# Nanobody mutations against a TonB-dependent receptor plug domain-containing protein

The target is a TonB-dependent receptor plug domain-containing protein from a Gemmatimonadota bacterium.

Target sequence: MRPHKLNRSMVASFALALGLAGCAAAGGAGMGGGSANELLAEDFTPDMQVLTLYQAVQRLRPAWLRGRGGQNPRVYVDGVMRGGLDELEALRVDQVQGAERMSPSDATTRYGTDHGGGVIFVLLRR

Starting nanobody, numbered sequentially along the chain: QLQLVESGGGLVQAGGSLRLSCTASGFANRMGWFRQGPGKEREFVASINTADGSTYYADSVKGRFTISRDNAKNTLYLQMNSLKSEDTAVYYCAASALILTRGARPRFYYRYWGKGTRVTVSS

The two are predicted to dock like this:
Amino acid sequence: MRPHKLNRSMVASFALALGLAGCAAAGGAGMGGGSANELLAEDFTPDMQVLTLYQAVQRLRPAWLRGRGGQNPRVYVDGVMRGGLDELEALRVDQVQGAERMSPSDATTRYGTDHGGGVIFVLLRR
Amino acid sequence: QLQLVESGGGLVQAGGSLRLSCTASGFANRMGWFRQGPGKEREFVASINTADGSTYYADSVKGRFTISRDNAKNTLYLQMNSLKSEDTAVYYCAASALILTRGARPRFYYRYWGKGTRVTVSS
Repeated sequence: MRPHKLNRSMVASFALALGLAGCAAAGGAGMGGGSANELLAEDFTPDMQVLTLYQAVQRLRPAWLRGRGGQNPRVYVDGVMRGGLDELEALRVDQVQGAERMSPSDATTRYGTDHGGGVIFVLLRR
Repeated sequence: QLQLVESGGGLVQAGGSLRLSCTASGFANRMGWFRQGPGKEREFVASINTADGSTYYADSVKGRFTISRDNAKNTLYLQMNSLKSEDTAVYYCAASALILTRGARPRFYYRYWGKGTRVTVSS
């Protein structure tokens, strides 16, 4: 799946050479809509390890916590529907291998109108 | 609970072909194949996003193996061509509740596993 195009400012030039092939030609490898909808264990900084998953998502992906049309997101843990956003407060970041968001429109298509606030999938560490 | 059952393993000569199947009892966002050769750790082979059909392959199998899925039968396939002795392994079907755009390769992202099917490639 090919995400939307990259726009980037010259602000990042301090870390990179201004190679013609690097910045201007970057097409597929670095960007996808998936990164906005995906948090993996390596995305959480060491100081976040003591936070609840709710707090970490609020810091890193606040848009995931917003519902739609009066419905909050549904939360699935290891493939099992658990409930609403309060499930994220019961989990600590150090228990989590990854979390992903499904948009309200995709969730409605996949699961029906009772998932109209979207879905958050959580995978726990073993 | 998602159950995965592999089939299609067997003995085949080098250069030959084999097709593995994996029947799933339910839906997963990503399915894939891993393998474990003698004395080796379980390694990623290929995976497929079950919604859009996009695929990922380990470099060692790219161009020789093809992963595919029949949505109507809820069955995952691995077509293995140009088999080599180093392809000898137990092949495992695996599934994740996550889409795994960045994490498609590490086995710890796959919560559900089959019991495996043995493939032996003789020279």

All structures and binding outcomes here are computed predictions, not measurements.

## Trial 1: L100->V and Y109->D

With L100->V and Y109->D in the binder, predicted affinity worsens sharply. In the starting design, Y109 rests against target L40, Q97 and L123, and L100 makes a backbone hydrogen bond to target E100. The variant cannot be placed reliably, so its contacts are unknown. Trading an aromatic ring for a small acid beside two leucines is a plausible cost, but the mutations are not separated. The starting design remains the baseline.

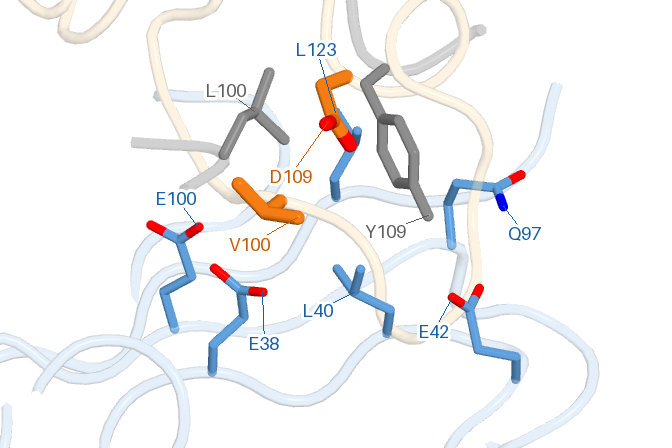
Y109->D and L100->V overlaid on the baseline pose, with old side chains gray, new ones orange, and target E38, L40, E42, Q97, E100 and L123 blue. The close-ups each come from a single predicted structure, whose polar contacts are dashed; the description keeps to bonds found in a majority of the models.

## Trial 2: Y110->A

Our calculations indicate that Y110->A disfavors complex formation. Binder Y110 has no consistent contact with the target, and the alanine variant has no trustworthy pose, so contacts do not explain the loss. The ring may help shape the binder's own loop, and it is retained.

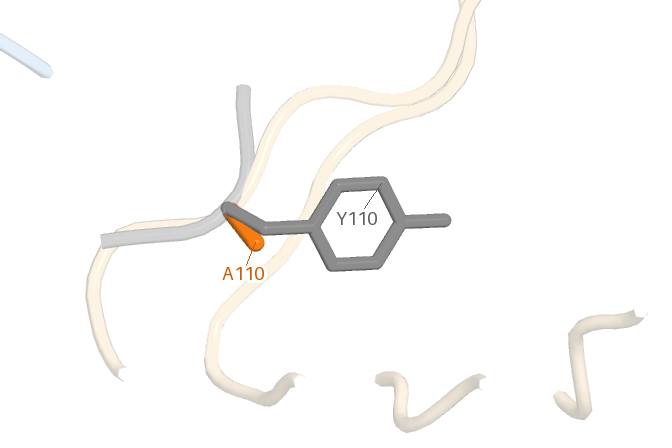
Y110->A overlaid on the baseline pose, with no target residue near enough to draw.

## Trial 3: F108->K

Given F108->K, the model expects improved binding. Both side chains lie against target Q97, but the pose shifts and new packing appears elsewhere: binder N29 meets target F121, binder A97 meets target D78, and binder I99 meets target E100. Lysine offers a hydrocarbon stem with a water-compatible tip, which may suit a polar neighbor and let the binder settle differently. This variant becomes the baseline.

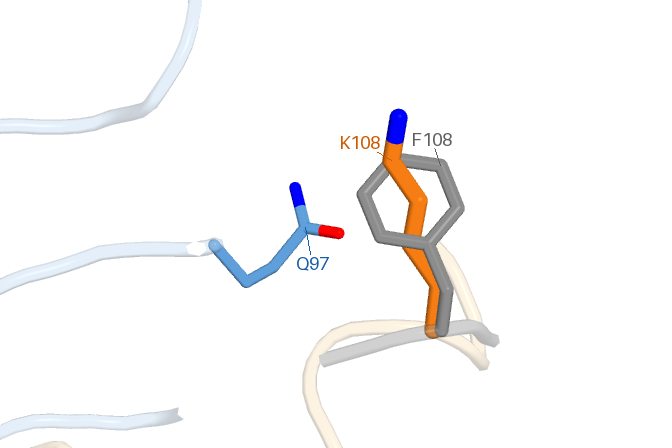
F108->K beside target Q97.

## Trial 4: A97->R and R111->E

When A97->R and R111->E are introduced, the predicted complex is much weaker. Binder R111 forms a salt bridge with target D78, packs against target L123 and R126, and makes backbone-mediated hydrogen bonds with target L124 and R126. Glutamate keeps only the L123 contact. Binder R97 touches target G79 where alanine touches D78, and the pose moves. Losing the charge pair and crowding position 97 could both contribute. Neither mutation is kept.

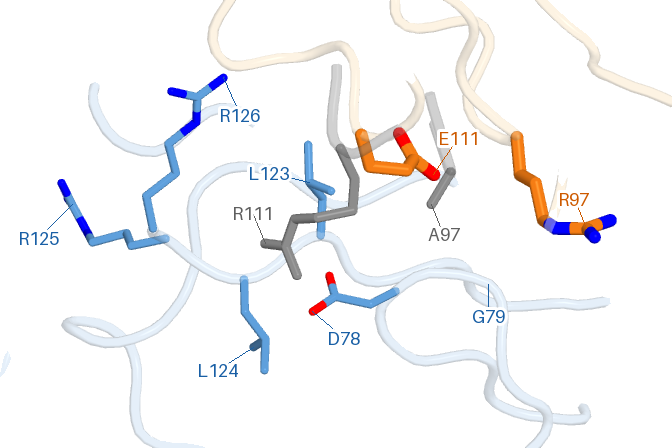
R111->E and A97->R with target D78, G79 and L123 through R126.

## Trial 5: A51->I and T101->R

Predicted binding improves after A51->I and T101->R. Binder A51 only grazes target R110, whereas isoleucine packs against target M102, a reasonable hydrophobic match. Binder T101 has little contact with target E38 and E100, whereas arginine hydrogen bonds to the backbone of target N37 and the target's own R101. Either new interaction could account for the gain, and both mutations enter the baseline.

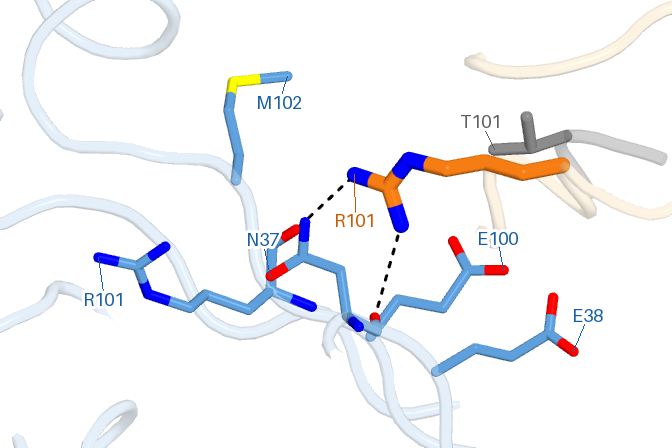
T101->R with target N37, E38, E100, R101 and M102.

## Trial 6: G103->E

G103->E is annotated as affinity-neutral in the prediction. Neither residue at binder position 103 holds a contact with the target. Nearby, binder R101 and R102 gain backbone hydrogen bonds to target E38, while binder R105 loses its salt bridge to that residue and binder N29 loses its hydrogen bond to target R110. These changes may roughly cancel. The baseline keeps glycine.

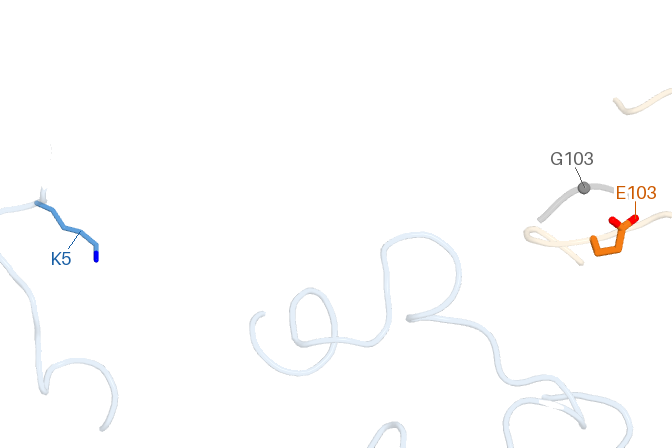
G103->E with target K5.

## Trial 7: A97->L

With A97->L, computed affinity worsens. Binder A97 touches target D78, and leucine extends that contact to target G79 and L123. However, binder Y109 loses its own packing against L123, among other rearrangements. The larger side chain may compete with the tyrosine for that surface, so added contact need not be a net benefit. Alanine stays.

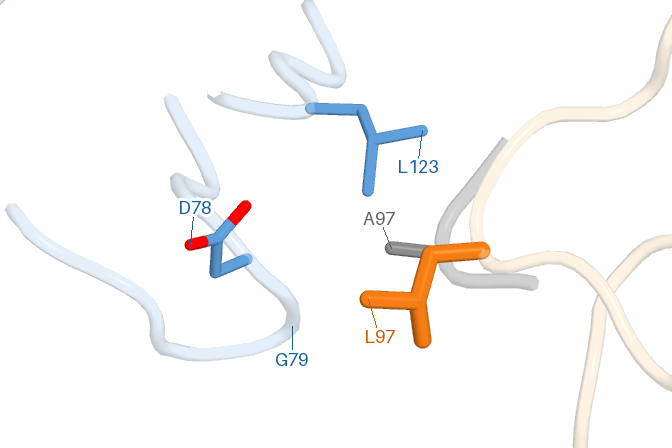
A97->L with target D78, G79 and L123.

## Trial 8: S54->T and R101->K

The calculations indicate that S54->T with R101->K disfavors the complex. Binder position 54 makes no lasting target contact as serine or threonine. Binder R101 hydrogen bonds to the backbone of target N37 and R101, while lysine finds no stable partner. This suggests that positive charge alone cannot replace arginine's reach and hydrogen-bonding geometry, although S54->T may contribute. The baseline is unchanged.

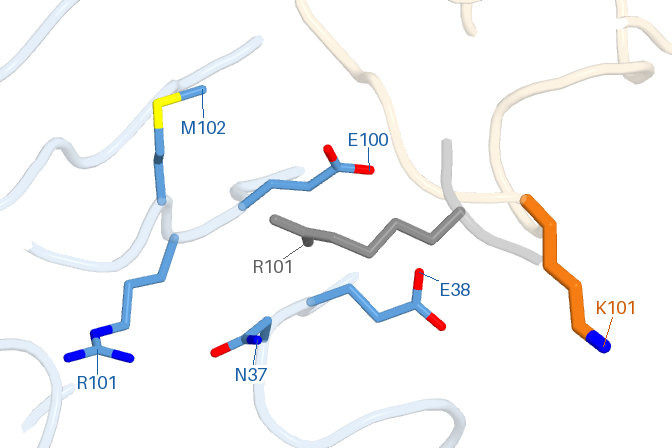
Binder R101->K with target N37, E38, E100, R101 and M102.

## Trial 9: R101->G and R111->D

Given R101->G and R111->D, the model expects greatly diminished binding. Binder G101 makes a backbone hydrogen bond to target E38 but lacks arginine's bonds to target N37 and R101. Binder D111 gains a salt bridge with target R126, yet loses the bond to the backbone of target L124 and brings negative charge close to target D78. The pose also shifts. Lost hydrogen bonds and repulsion may outweigh the new charge pair, and both mutations are dropped.

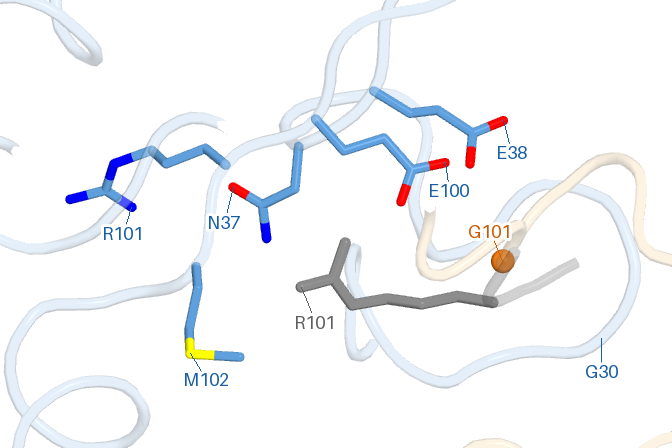
Binder R101->G with target G30, N37, E38, E100, R101 and M102.

## Trial 10: Y109->E

When Y109->E is introduced, the modelled complex is far weaker. Binder Y109 lies against target L40, Q97 and L123 and hydrogen bonds to target E42 and Q97. Glutamate merely brushes Q97 and L123, and the binder changes position. This single mutation supports the reading of trial 1: a partly hydrophobic patch with an acid at its edge appears to suit tyrosine much better than a carboxylate. Y109 stays.

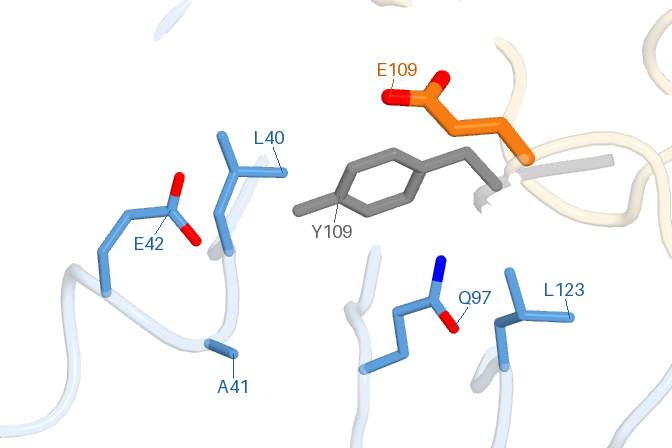
Y109->E with target L40, A41, E42, Q97 and L123.

## Trial 11: I99->P

Predicted binding deteriorates after I99->P. Binder I99 packs against target E100 and F121 and makes a backbone hydrogen bond to E100. Proline preserves the packing but loses the bond, consistent with its lack of a backbone NH. Neighboring binder L98 also loses contact with E100. A new salt bridge from binder R101 to that glutamate apparently fails to compensate, and isoleucine is retained.

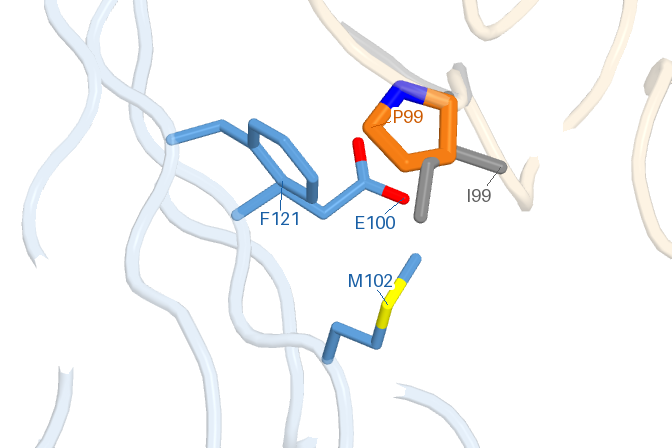
I99->P with target E100, M102 and F121.

## Trial 12: L100->K

The prediction marks L100->K as strongly affinity-reducing. Lysine keeps the binder's backbone hydrogen bond to target E100 and adds packing against target E38 and E100. Although those acids look like suitable neighbors, the pose shifts, binder L98 leaves target F121, and binder R101 loses its bonds to the target backbone. Accommodating lysine may pull the loop out of its preferred fit. The baseline keeps leucine.

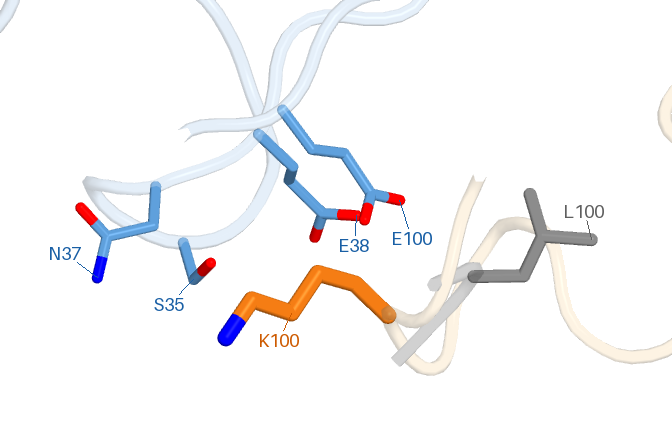
L100->K with target S35, N37, E38 and E100, with the baseline binder overlaid on the variant's pose.

## Trial 13: S54->W

With S54->W, predicted affinity is roughly maintained. Neither side chain at binder position 54 engages the target consistently. The pose moves, and binder R102 gains packing against target L40 and a salt bridge with target D43, while binder R101 loses its bonds to the target backbone. Those bonds therefore seem replaceable in some poses. Serine stays in the baseline.

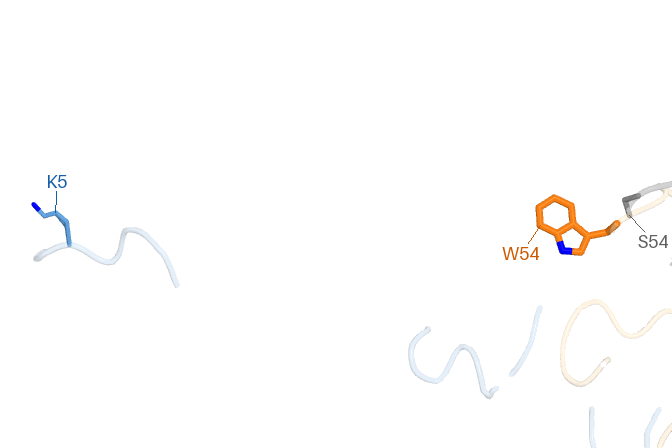
S54->W with target K5.

## Trial 14: R30->H and R107->E

Our calculations indicate that R30->H with R107->E favors complex formation. Neither binder position has a persistent target contact before or after. Elsewhere contacts are only lost, including the hydrogen bond from binder N29 to target R110 and the salt bridge from binder R105 to target E38. The contacts do not explain the gain, which might reflect loop shape or reduced positive charge. Both mutations join the baseline.

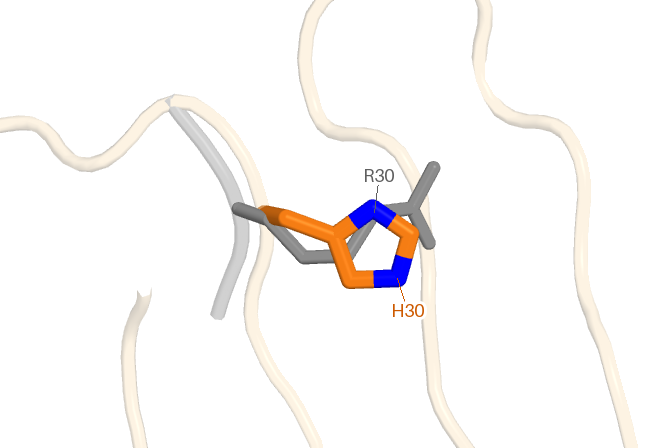
R30->H, with no target residue near enough to draw.

## Trial 15: F27->Y and Y109->T

Given F27->Y and Y109->T, the model expects much poorer binding. Binder F27 rests on target R110, which tyrosine only skims. Binder T109 gives up the packing against target L40 and Q97 and scarcely reaches target L123. Threonine is uncharged, so the result fits a need for tyrosine's broad surface at position 109, though F27->Y may share the cost. Neither mutation is carried forward.

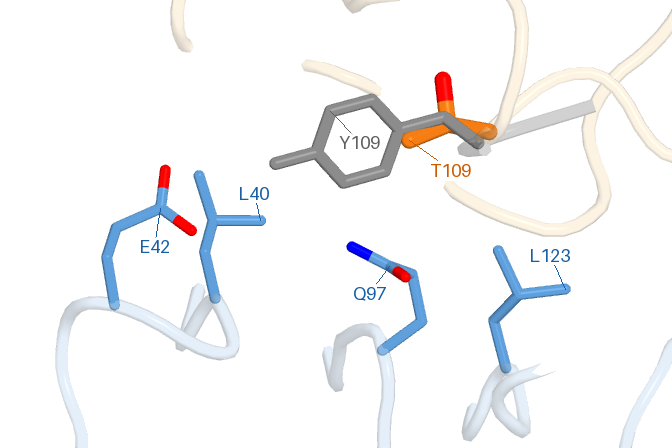
Y109->T with target L40, E42, Q97 and L123.

## Trial 16: I99->N

When I99->N is introduced, the computed complex is much weaker. Binder N99 keeps the backbone hydrogen bond and packing with target E100 and even adds another hydrogen bond to it, but loses contact with target F121. Proline keeps that contact and suffers a smaller setback against its own baseline, suggesting that hydrophobic cover of F121 matters more than an extra polar bond. Isoleucine stays.

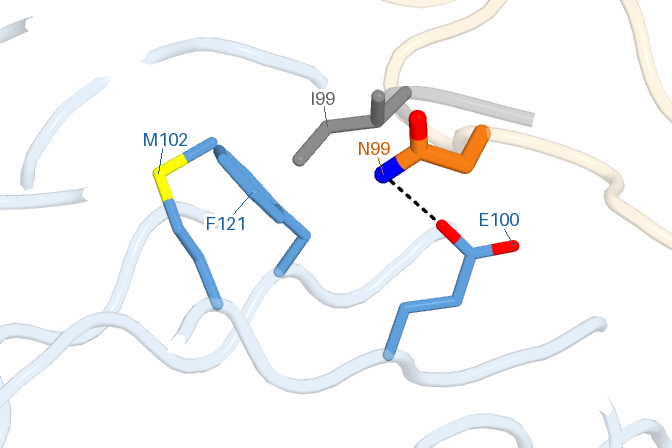
I99->N with target E100, M102 and F121.

## Combined design: R30->H, A51->I, T101->R, R107->E and F108->K

The best design is the baseline from trial 14, which also carries the mutations of trials 3 and 5. Its predicted binding is far better than that of the starting design, and its interface is modelled with confidence.

Final sequence: QLQLVESGGGLVQAGGSLRLSCTASGFANHMGWFRQGPGKEREFVASINTIDGSTYYADSVKGRFTISRDNAKNTLYLQMNSLKSEDTAVYYCAASALILRRGARPEKYYRYWGKGTRVTVSS

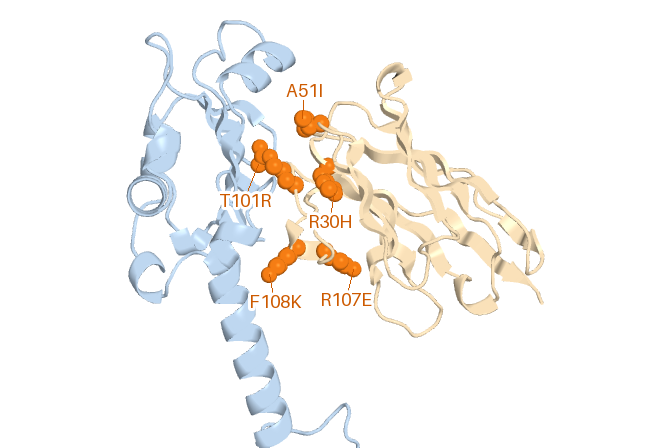
The whole final complex, with the target pale blue, the binder pale orange, and side chains that differ from the start as orange spheres.

## What the predictions favor

The predictions favor an interface carried mainly by binder residues 97 to 112. Hydrophobic L98 and I99 cover target F121, with L98 also reaching target V122 and L123, while the backbones of I99 and L100 hydrogen bond to target E100. Binder Y109 spreads its ring across target L40, Q97 and L123. Alanine at binder position 97 appears to leave room for this arrangement.

Around that core, the favored design pairs binder R102 with target E38 and binder R111 with target D78, and binder R101 reaches the target backbone. Lysine is preferred to phenylalanine at binder position 108. Binder I51, R101, H30 and E107 are supported only through paired mutations, so their individual value is uncertain.

The predictions argue against enlarging binder A97, placing proline or asparagine at 99 or lysine at 100, and removing the rings of Y109 or Y110. Acids at binder position 111, near target D78, also fare badly, though each comes with a second mutation. Extra contacts tend not to improve predicted binding when they cost the packing on target F121 and L123.